# A nanobody against bacterial ribosomal protein bL21

The starting design was a 124-residue nanobody modelled against bacterial large ribosomal subunit protein bL21, with all three of its binding loops (CDRs) touching the target.

Target sequence: MSFAVIKTGGKQYVVEPGKKLKIEKLPIEEGKDFSFDEVLLVAGEEGEAKIGTPLVEGASVSAKVLRHARAKKITNLRYHSKTRRRRKQGHRQHFTEVEITKI

Starting nanobody: QVQLQESGGGLVQPGSSLRLSCAASGFPFDWFTMHWVRQAPGKGPEWVSSIDRSGTIPNYATSVKGRFSISRDNPSKTLYLQMNSLRPEDSAVYYCAAEQLRIRRNQLLTTYYRGQGTQVTVSS

Folding the sequences together gives this model.
């Protein structure tokens, strides 16, 4: 099975068809197909690899938007014996979950 | 050069069936979502149906659901619309359209192609 390395939201992901990813929110409706155009590497089934400098020209990785959601709230209050109590508002980052469909 | 060529339109009686075809060339057909859009005289365009890249997930406008069936054949780069139980309200020019959404540097880029259309007339 082929795989690729894509860049999105400032991060790199190793992907293959069928893989699900949670990434930075995309401006695309749920259920729609789209492609990632920033591909750093493509490895085929025949052992051939195309390595980008930095991007592989003409390469794309197809995906489908599964859902948009917010990450779990993370509130982290740490106390040492001499530290004051701190109070923080909950904050959630929006993300998009996608499924890789074709390389 | 990109081409989308629709065919199969015509003049038919209410209750008849027609099958529209759209031959595509000049772009990577299996990377695009395909659509049928129709436009009656004096009206704006109306989305009719779409089908995902693999041809497994069709969608339909409420006005045609149960009567129309969209399909695609990726090896032959052809999109189809089977239209059953046609009504006078279905009379329009039917356009084949192709849509690709891409993300690069956090920007949404849209590629959209539309054919010349084929006339469907359902006489009462």
């Amino acid at each position: 099975m082929s795989f690729a390395v894509i860049k999105t939201g400032g991060k790199q992901y190793v992907v293959e068809p069928g893989k699900k990813l949670k990434i930075e929110k995309l401006p695309i409706e749920e259920g729609k197909d789209f492609s990632f155009d920033e591909v750093l590497l493509v490895a085929g089934e025949e052992g051939e690899a195309k390595i980008g400098t930095p991007l592989v020209e003409g390469a794309s990785v197809s995906a489908k938007v599964l859902r948009h959601a917010r990450a779990k709230k993370i509130t982290n209050l740490r106390y040492h014996s001499k530290t004051r109590r701190r109070r923080k508002q909950g904050h959630r980052q929006h993300f998009t979950e996608v499924e890789i469909t074709k390389i | 050069q990109v081409q989308l060529q629709e065919s199969g339109g015509g003049l038919v009686q209410p209750g008849s069936s027609l099958r529209l075809s759209c031959a595509a060339s000049g772009f990577p057909f299996d990377w695009f979502t395909m659509h049928w859009v129709r436009q009656a005289p004096g009206k704006g365009p109306e989305w009719v149906s779409s089908i995902d890249r693999s041809g497994t997930i069709p969608n339909y406008a409420t006005s045609v659901k149960g009567r129309f069936s969209i399909s695609r054949d990726n090896p032959s780069k052809t999109l189809y619309l089977q239209m059953n139980s046609l009504r006078p309200e279905d009379s329009a020019v039917y356009y084949c359209a192709a849509e690709q959404l891409r993300i690069r540097r956090n920007q949404l880029l849209t590629t959209y192609y539309r054919g010349q259309g084929t006339q469907v007339t359902v006489s009462s």

Residues are numbered sequentially along each chain, not by an antibody scheme. CDR3 ran alongside a target strand, its Leu101 and Ile103 pairing backbone to backbone with the stretch from target Ser35 to Asp37. CDR2 met target Asp33 and Lys64. In CDR1, Trp31 lay against the target surface and Asp30 formed a salt bridge with target Lys102.

All structures and effects on binding described here were computed, not measured. Each mutant was made from the baseline, the best design up to that point, and compared with it.

## CDR3 along the target strand

The first mutant had tyrosine in place of Arg102, which had rested against target Asp37 and formed a salt bridge with it. It was a poorer predicted binder and was set aside. No reliable pose emerged, but loss of the charge pair is a plausible cause.

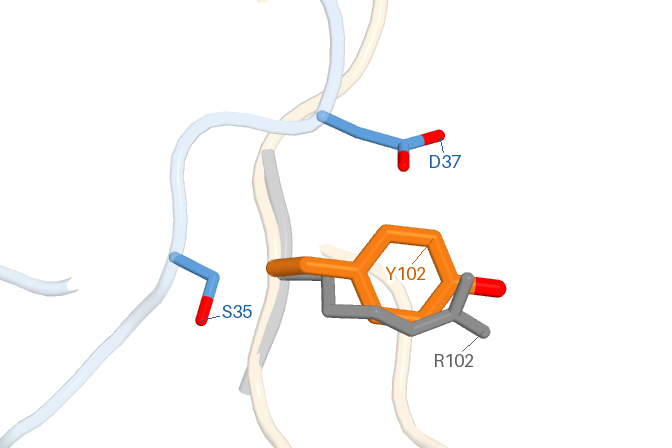
Tyrosine in place of Arg102 near target Ser35 and Asp37, with the old side chain gray, the new one orange and target residues blue. The close-ups each come from a single predicted structure, whose polar contacts are dashed; the discussion ignores those that don't recur across predictions.

Asparagine was tried in place of Ile103, whose side chain had nestled against target Leu26, Ile28 and Phe34. This mutation was expected to reduce affinity greatly. The complex could not be modelled with confidence, although a polar amide would presumably suit that hydrophobic patch badly.

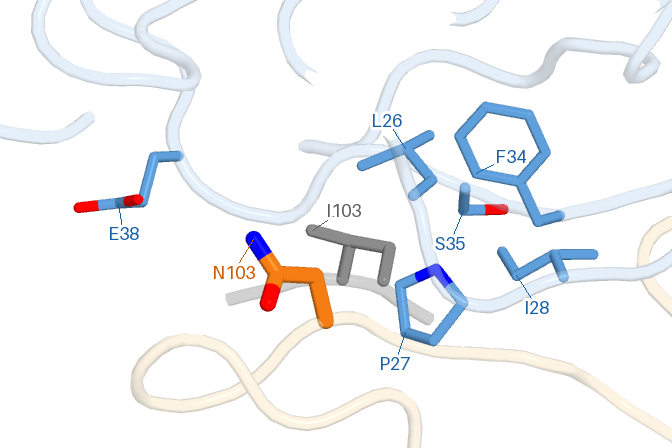
Asparagine in place of Ile103, overlaid on the baseline pose near target Leu26, Ile28 and Phe34.

Next came aspartate in place of Asn106, which had only grazed target Gly9. The mutant was superior by the score and became the baseline. Asp106 made a hydrogen bond to the backbone of Gly9, which probably outweighed the loss of packing between binder Arg104 and target Glu38.

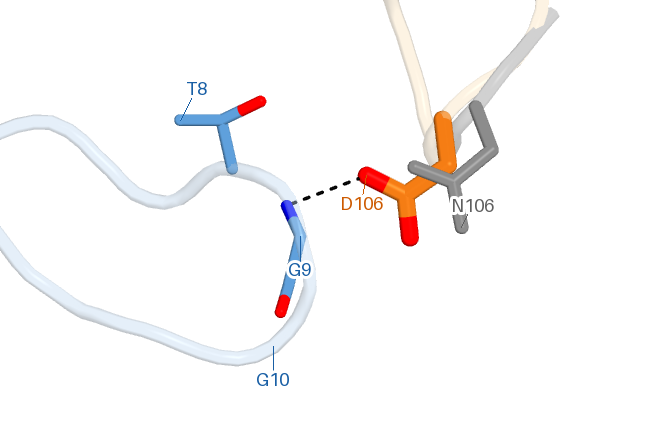
Aspartate in place of Asn106, beside target Thr8, Gly9 and Gly10.

Leucine in place of Gln100 altered a residue in marginal contact with target Ser35. Predicted affinity was essentially unchanged, and glutamine stayed. Leucine hardly reached Ser35 either, so it apparently had little to offer here.

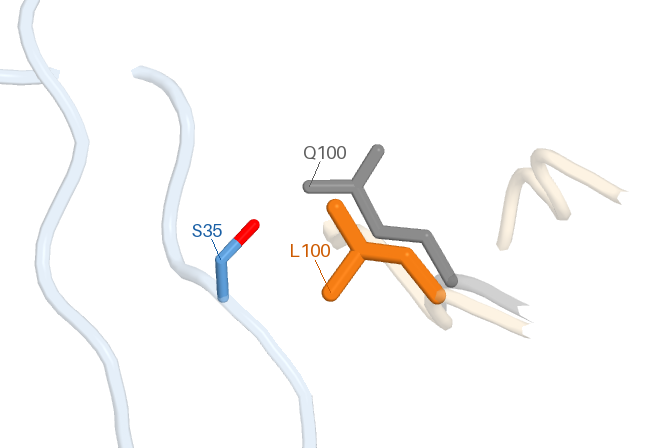
Leucine in place of Gln100, beside target Ser35.

One mutant combined alanine in place of Pro58, asparagine in place of Arg105 and histidine in place of Leu109. Of the old residues, only Arg105 had a steady contact, a hydrogen bond from its backbone to target Glu38. The combination was expected to enhance affinity, and all three mutations entered the baseline. Asn105 kept the backbone bond, the other two still made no steady contact, and binder Gln100 gained a hydrogen bond to target Ser35. That bond may have helped, but no single mutation could be credited.

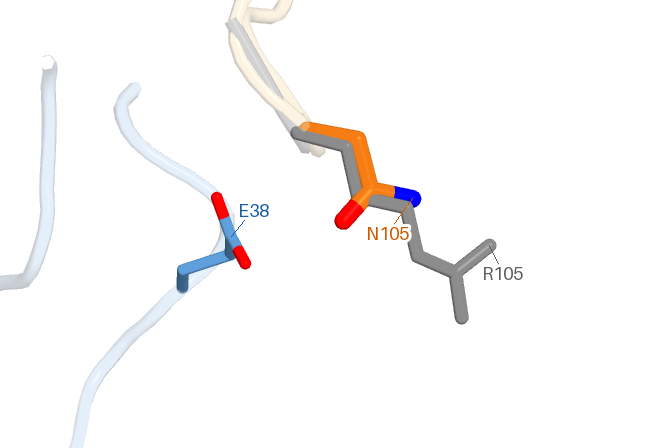
Asparagine in place of Arg105, beside target Glu38.

## The hydrophobic patch and its charged neighbours

Leucine in place of Asp52 was combined with alanine in place of Ile103 and tyrosine in place of Arg104. Asp52 had formed a salt bridge with target Lys64 while lying near the like-charged Asp33. Ile103 had covered the hydrophobic patch, and Arg104 had leaned on target Asp37 and bonded to its backbone. The mutant was far inferior by the score. Leu52 touched target Asp33 and Tyr104 touched target Asp37 and Glu38, but the Lys64 bridge was gone, and Ala103 reached only Phe34 of the patch. Either loss could have contributed.

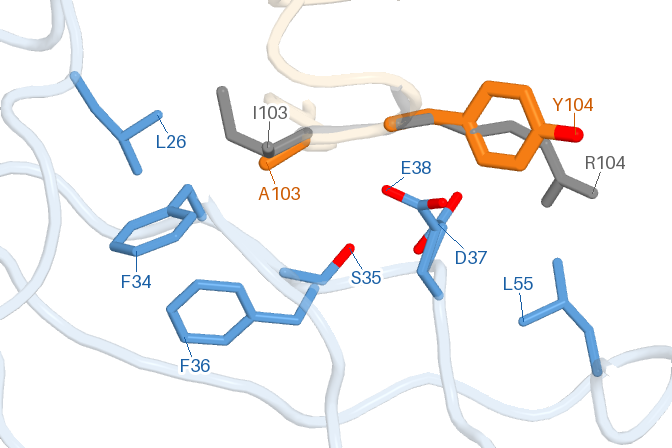
Alanine in place of Ile103 and tyrosine in place of Arg104, near target Leu26, Phe34, Asp37 and Glu38.

Asparagine was put in place of Leu101, which had lain against target Lys32 and Phe34. The result was a poorer predicted binder. Asn101 kept the strand pairing, touched target Ile28 and Phe34, and bonded to the backbone of target Asp33. However, it left Lys32, and binder Trp31 and Arg53 lost some contacts. The new hydrogen bond probably did not repay the cost of taking an amide out of water.

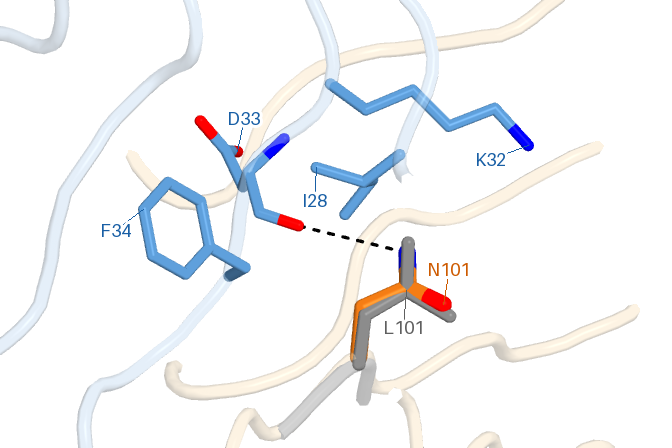
Asparagine in place of Leu101, among target Ile28, Lys32, Asp33 and Phe34.

Serine in place of Arg104 changed the residue that lay against target Asp37 and bonded to its backbone. The mutation was expected to reduce affinity. Serine merely brushed target Asp37 and Glu38, suggesting that it was too short. Hydrogen bonds from binder Arg53 to target Thr101 and from binder Gln100 to target Ser35 also disappeared.

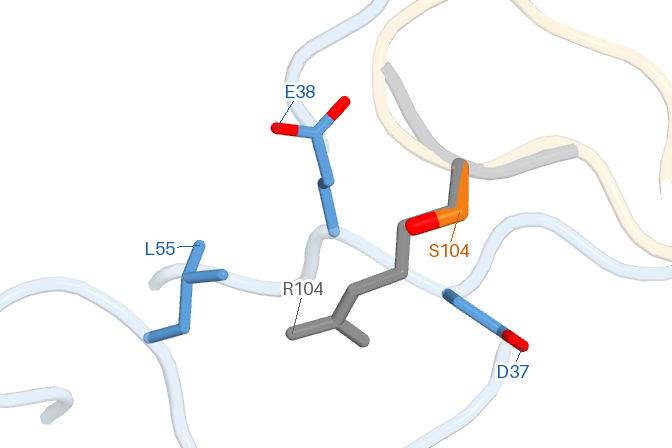
Serine in place of Arg104, near target Asp37, Glu38 and Leu55.

Proline was then tried in place of Arg102, the salt-bridge partner of target Asp37. This mutant was a much poorer predicted binder, and its pose was uncertain. Like tyrosine, proline removed the charge, and its ring may also have distorted the backbone between two strand-pairing residues.

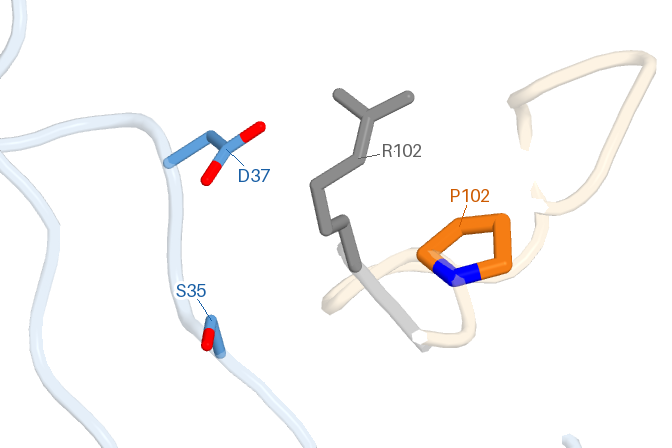
Proline in place of Arg102, overlaid on the baseline pose near target Ser35 and Asp37.

Another mutant carried serine in place of Arg102, proline in place of Ile103 and arginine in place of Leu108. On the target, the old residues had touched Asp37, the hydrophobic patch and Ile28, respectively. By the score it was greatly inferior. Without a trustworthy pose the cause remained open, although proline lacks the backbone NH that a residue donates in strand pairing.

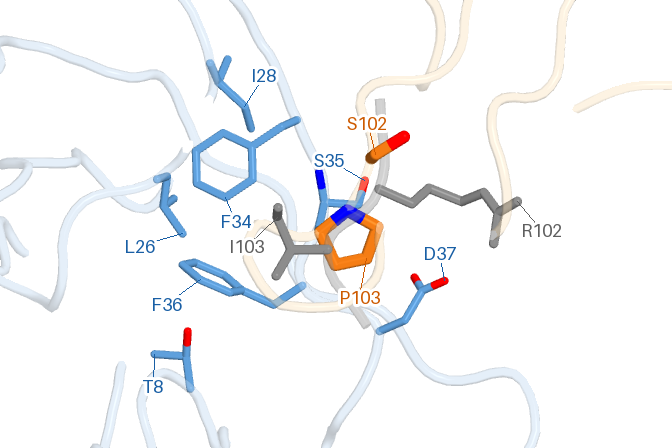
Proline in place of Ile103 and serine in place of Arg102, overlaid on the baseline pose near target Leu26, Phe34 and Asp37.

Tyrosine in place of Leu101 came with isoleucine in place of Arg102 and tyrosine in place of Asn105. The old residues had met target Lys32 and Phe34, Asp37, and Glu38, in that order. A large reduction in affinity was predicted. Both tyrosines added packing, Tyr101 with target Ile28 and Tyr105 with target Glu38 and Leu55. Ile102 still touched Asp37, but the salt bridge passed to binder Arg104. These contacts did not readily explain so large a fall.

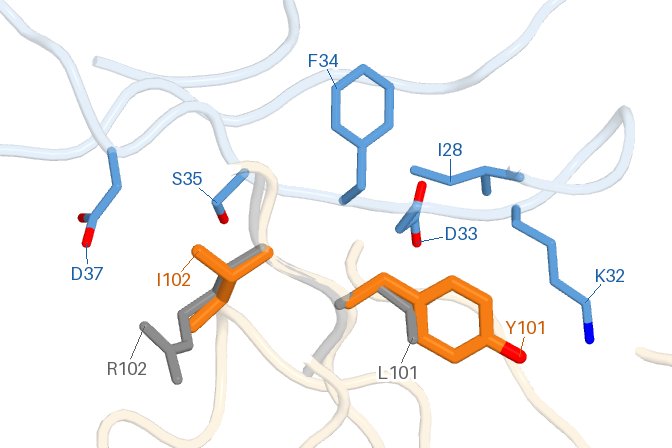
Tyrosine in place of Leu101 and isoleucine in place of Arg102, near target Ile28, Lys32, Phe34 and Asp37.

Threonine in place of Leu101 again changed the side chain facing target Lys32 and Phe34. The mutant scored as inferior to the baseline. Thr101 retained Phe34 and the strand pairing but lost Lys32, probably because it was shorter and more polar than leucine.

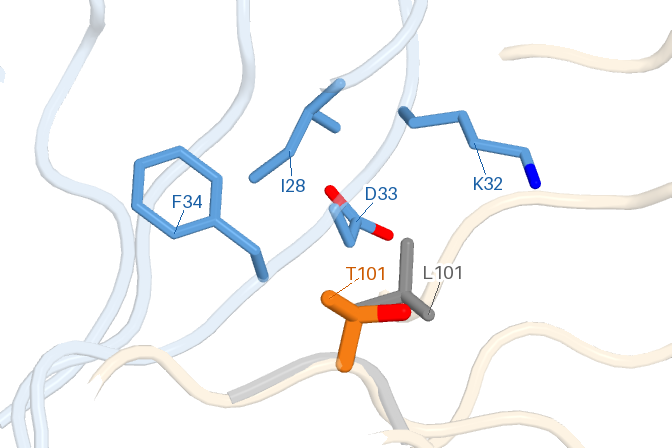
Threonine in place of Leu101, among target Ile28, Lys32, Asp33 and Phe34.

## The CDR1 contact

Tyrosine in place of Trp31 was joined by asparagine in place of Arg104 and tyrosine in place of Asn105. Trp31 had spread over target Ser60, Val61, Ser62 and Lys102, while the other two had met target Asp37 and Glu38. Together the mutations were expected to reduce affinity. Asn104 and Tyr105 stayed in touch with their partners, but Tyr31 made no lasting contact, and binder Asp30 lost its salt bridge. The smaller ring may have loosened CDR1, although its effect was not isolated.

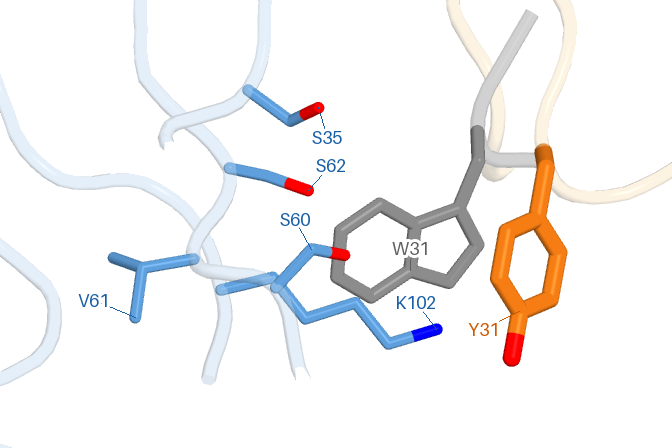
Tyrosine in place of Trp31, near target Ser60, Val61, Ser62 and Lys102.

## Around target Ile28

Histidine was tried in place of Ile103, which had contacted target Leu26, Ile28 and Phe34. It gave a far poorer predicted binder. His103 preserved the backbone bonds and touched Leu26 and Phe34, but not Ile28. As with asparagine, the likely problem was a polar group on a nonpolar surface.

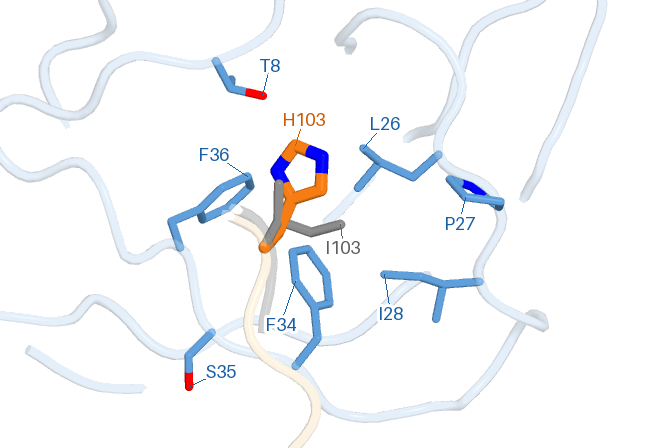
Histidine in place of Ile103, near target Leu26, Ile28 and Phe34.

Lysine went in place of Leu101, the neighbour of target Lys32 and Phe34. Expected affinity dropped sharply. Lys101 lay against target Ile28 and Phe34 but, like asparagine and threonine, gave up Lys32. A positive charge beside hydrophobic residues and near a target lysine may explain the heavier penalty.

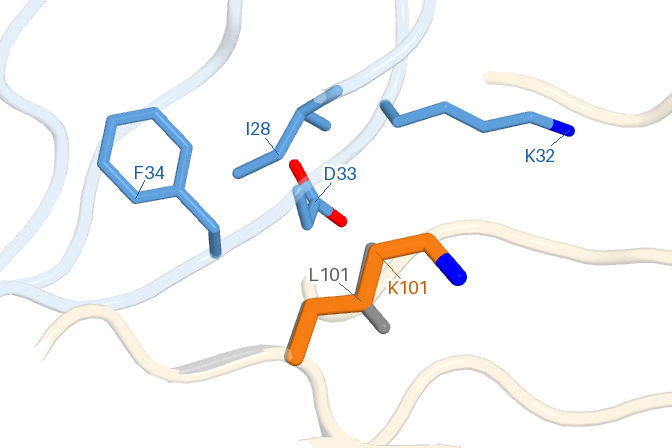
Lysine in place of Leu101, among target Ile28, Lys32, Asp33 and Phe34.

Aspartate was introduced in place of Leu108, which had rested on target Ile28. The mutant was far inferior by the score. Asp108 touched target Pro27 instead, suggesting that a carboxylate could not replace leucine as a nonpolar cover for Ile28.

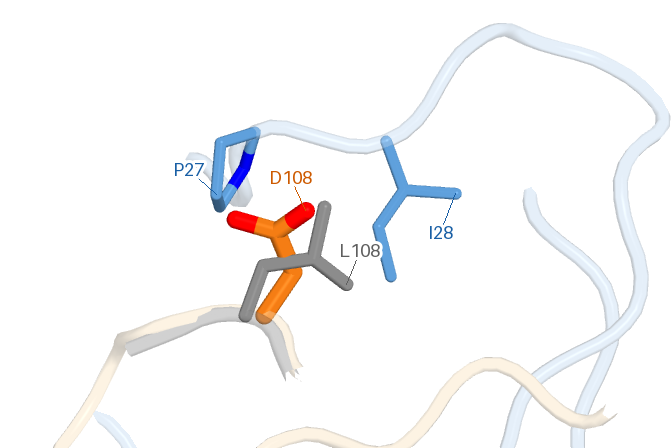
Aspartate in place of Leu108, beside target Pro27 and Ile28.

## The CDR2 contact

Isoleucine was put in place of Arg53, which had lain against target Asp33, bonded to it through the binder backbone, and made hydrogen bonds to target Ser62 and Thr101. This mutant was a better predicted binder and became the baseline. Ile53 kept both Asp33 contacts but lost the other two bonds, while binder Asp30 gained a backbone hydrogen bond to target Lys102. Removing a flexible, positive side chain near the target's lysines may have let CDR1 settle more closely.

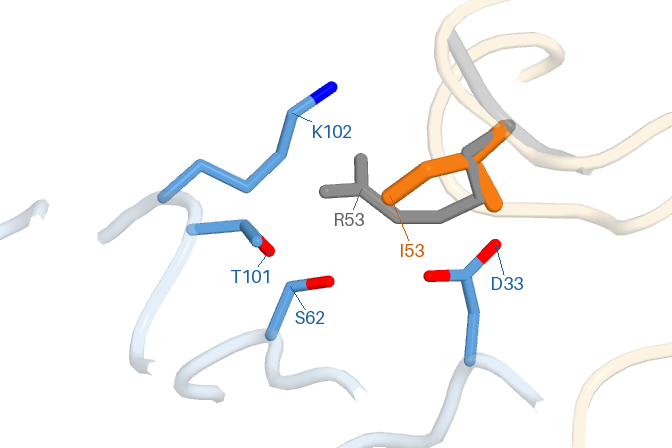
Isoleucine in place of Arg53, near target Asp33, Ser62, Thr101 and Lys102.

## The whole interface

This last baseline was the best design overall and a far better predicted binder than the starting nanobody. It had a confidently modelled interface and carried five new residues: Ile53, Ala58, Asn105, Asp106 and His109.

Final nanobody: QVQLQESGGGLVQPGSSLRLSCAASGFPFDWFTMHWVRQAPGKGPEWVSSIDISGTIANYATSVKGRFSISRDNPSKTLYLQMNSLRPEDSAVYYCAAEQLRIRNDQLHTTYYRGQGTQVTVSS

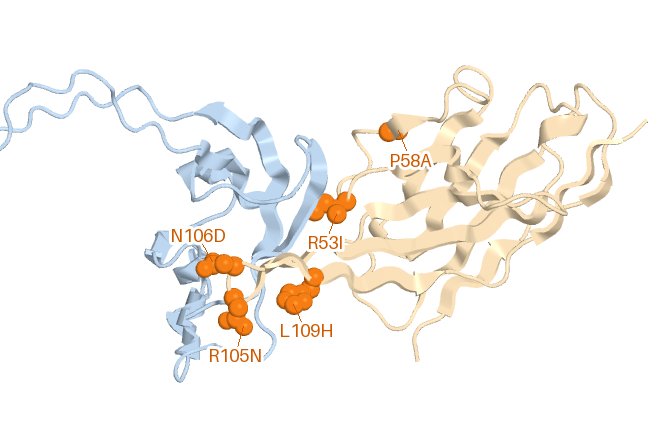
The final complex, with the target pale blue, the binder pale orange and side chains that differ from the start as orange spheres.

The predictions favored a CDR3 that paired with the backbone of target Ser35 and Asp37 and covered target Leu26, Ile28 and Phe34 with aliphatic side chains: isoleucine at binder position 103 and leucine at 101 and 108. Beside these, they favored arginine at 102 and 104 against target Asp37, and aspartate at 106 for the backbone of target Gly9. Binder position 105 bonded through its backbone with every side chain tried. In the other loops, isoleucine was preferred to arginine at 53, while Trp31 and the salt bridges of Asp30 and Asp52 appeared worth keeping, though none was tested alone.

The predictions argued against polar or charged residues at binder positions 101, 103 and 108, proline within the paired strand, loss of the positive charge at 102, and a side chain as small as serine at 104.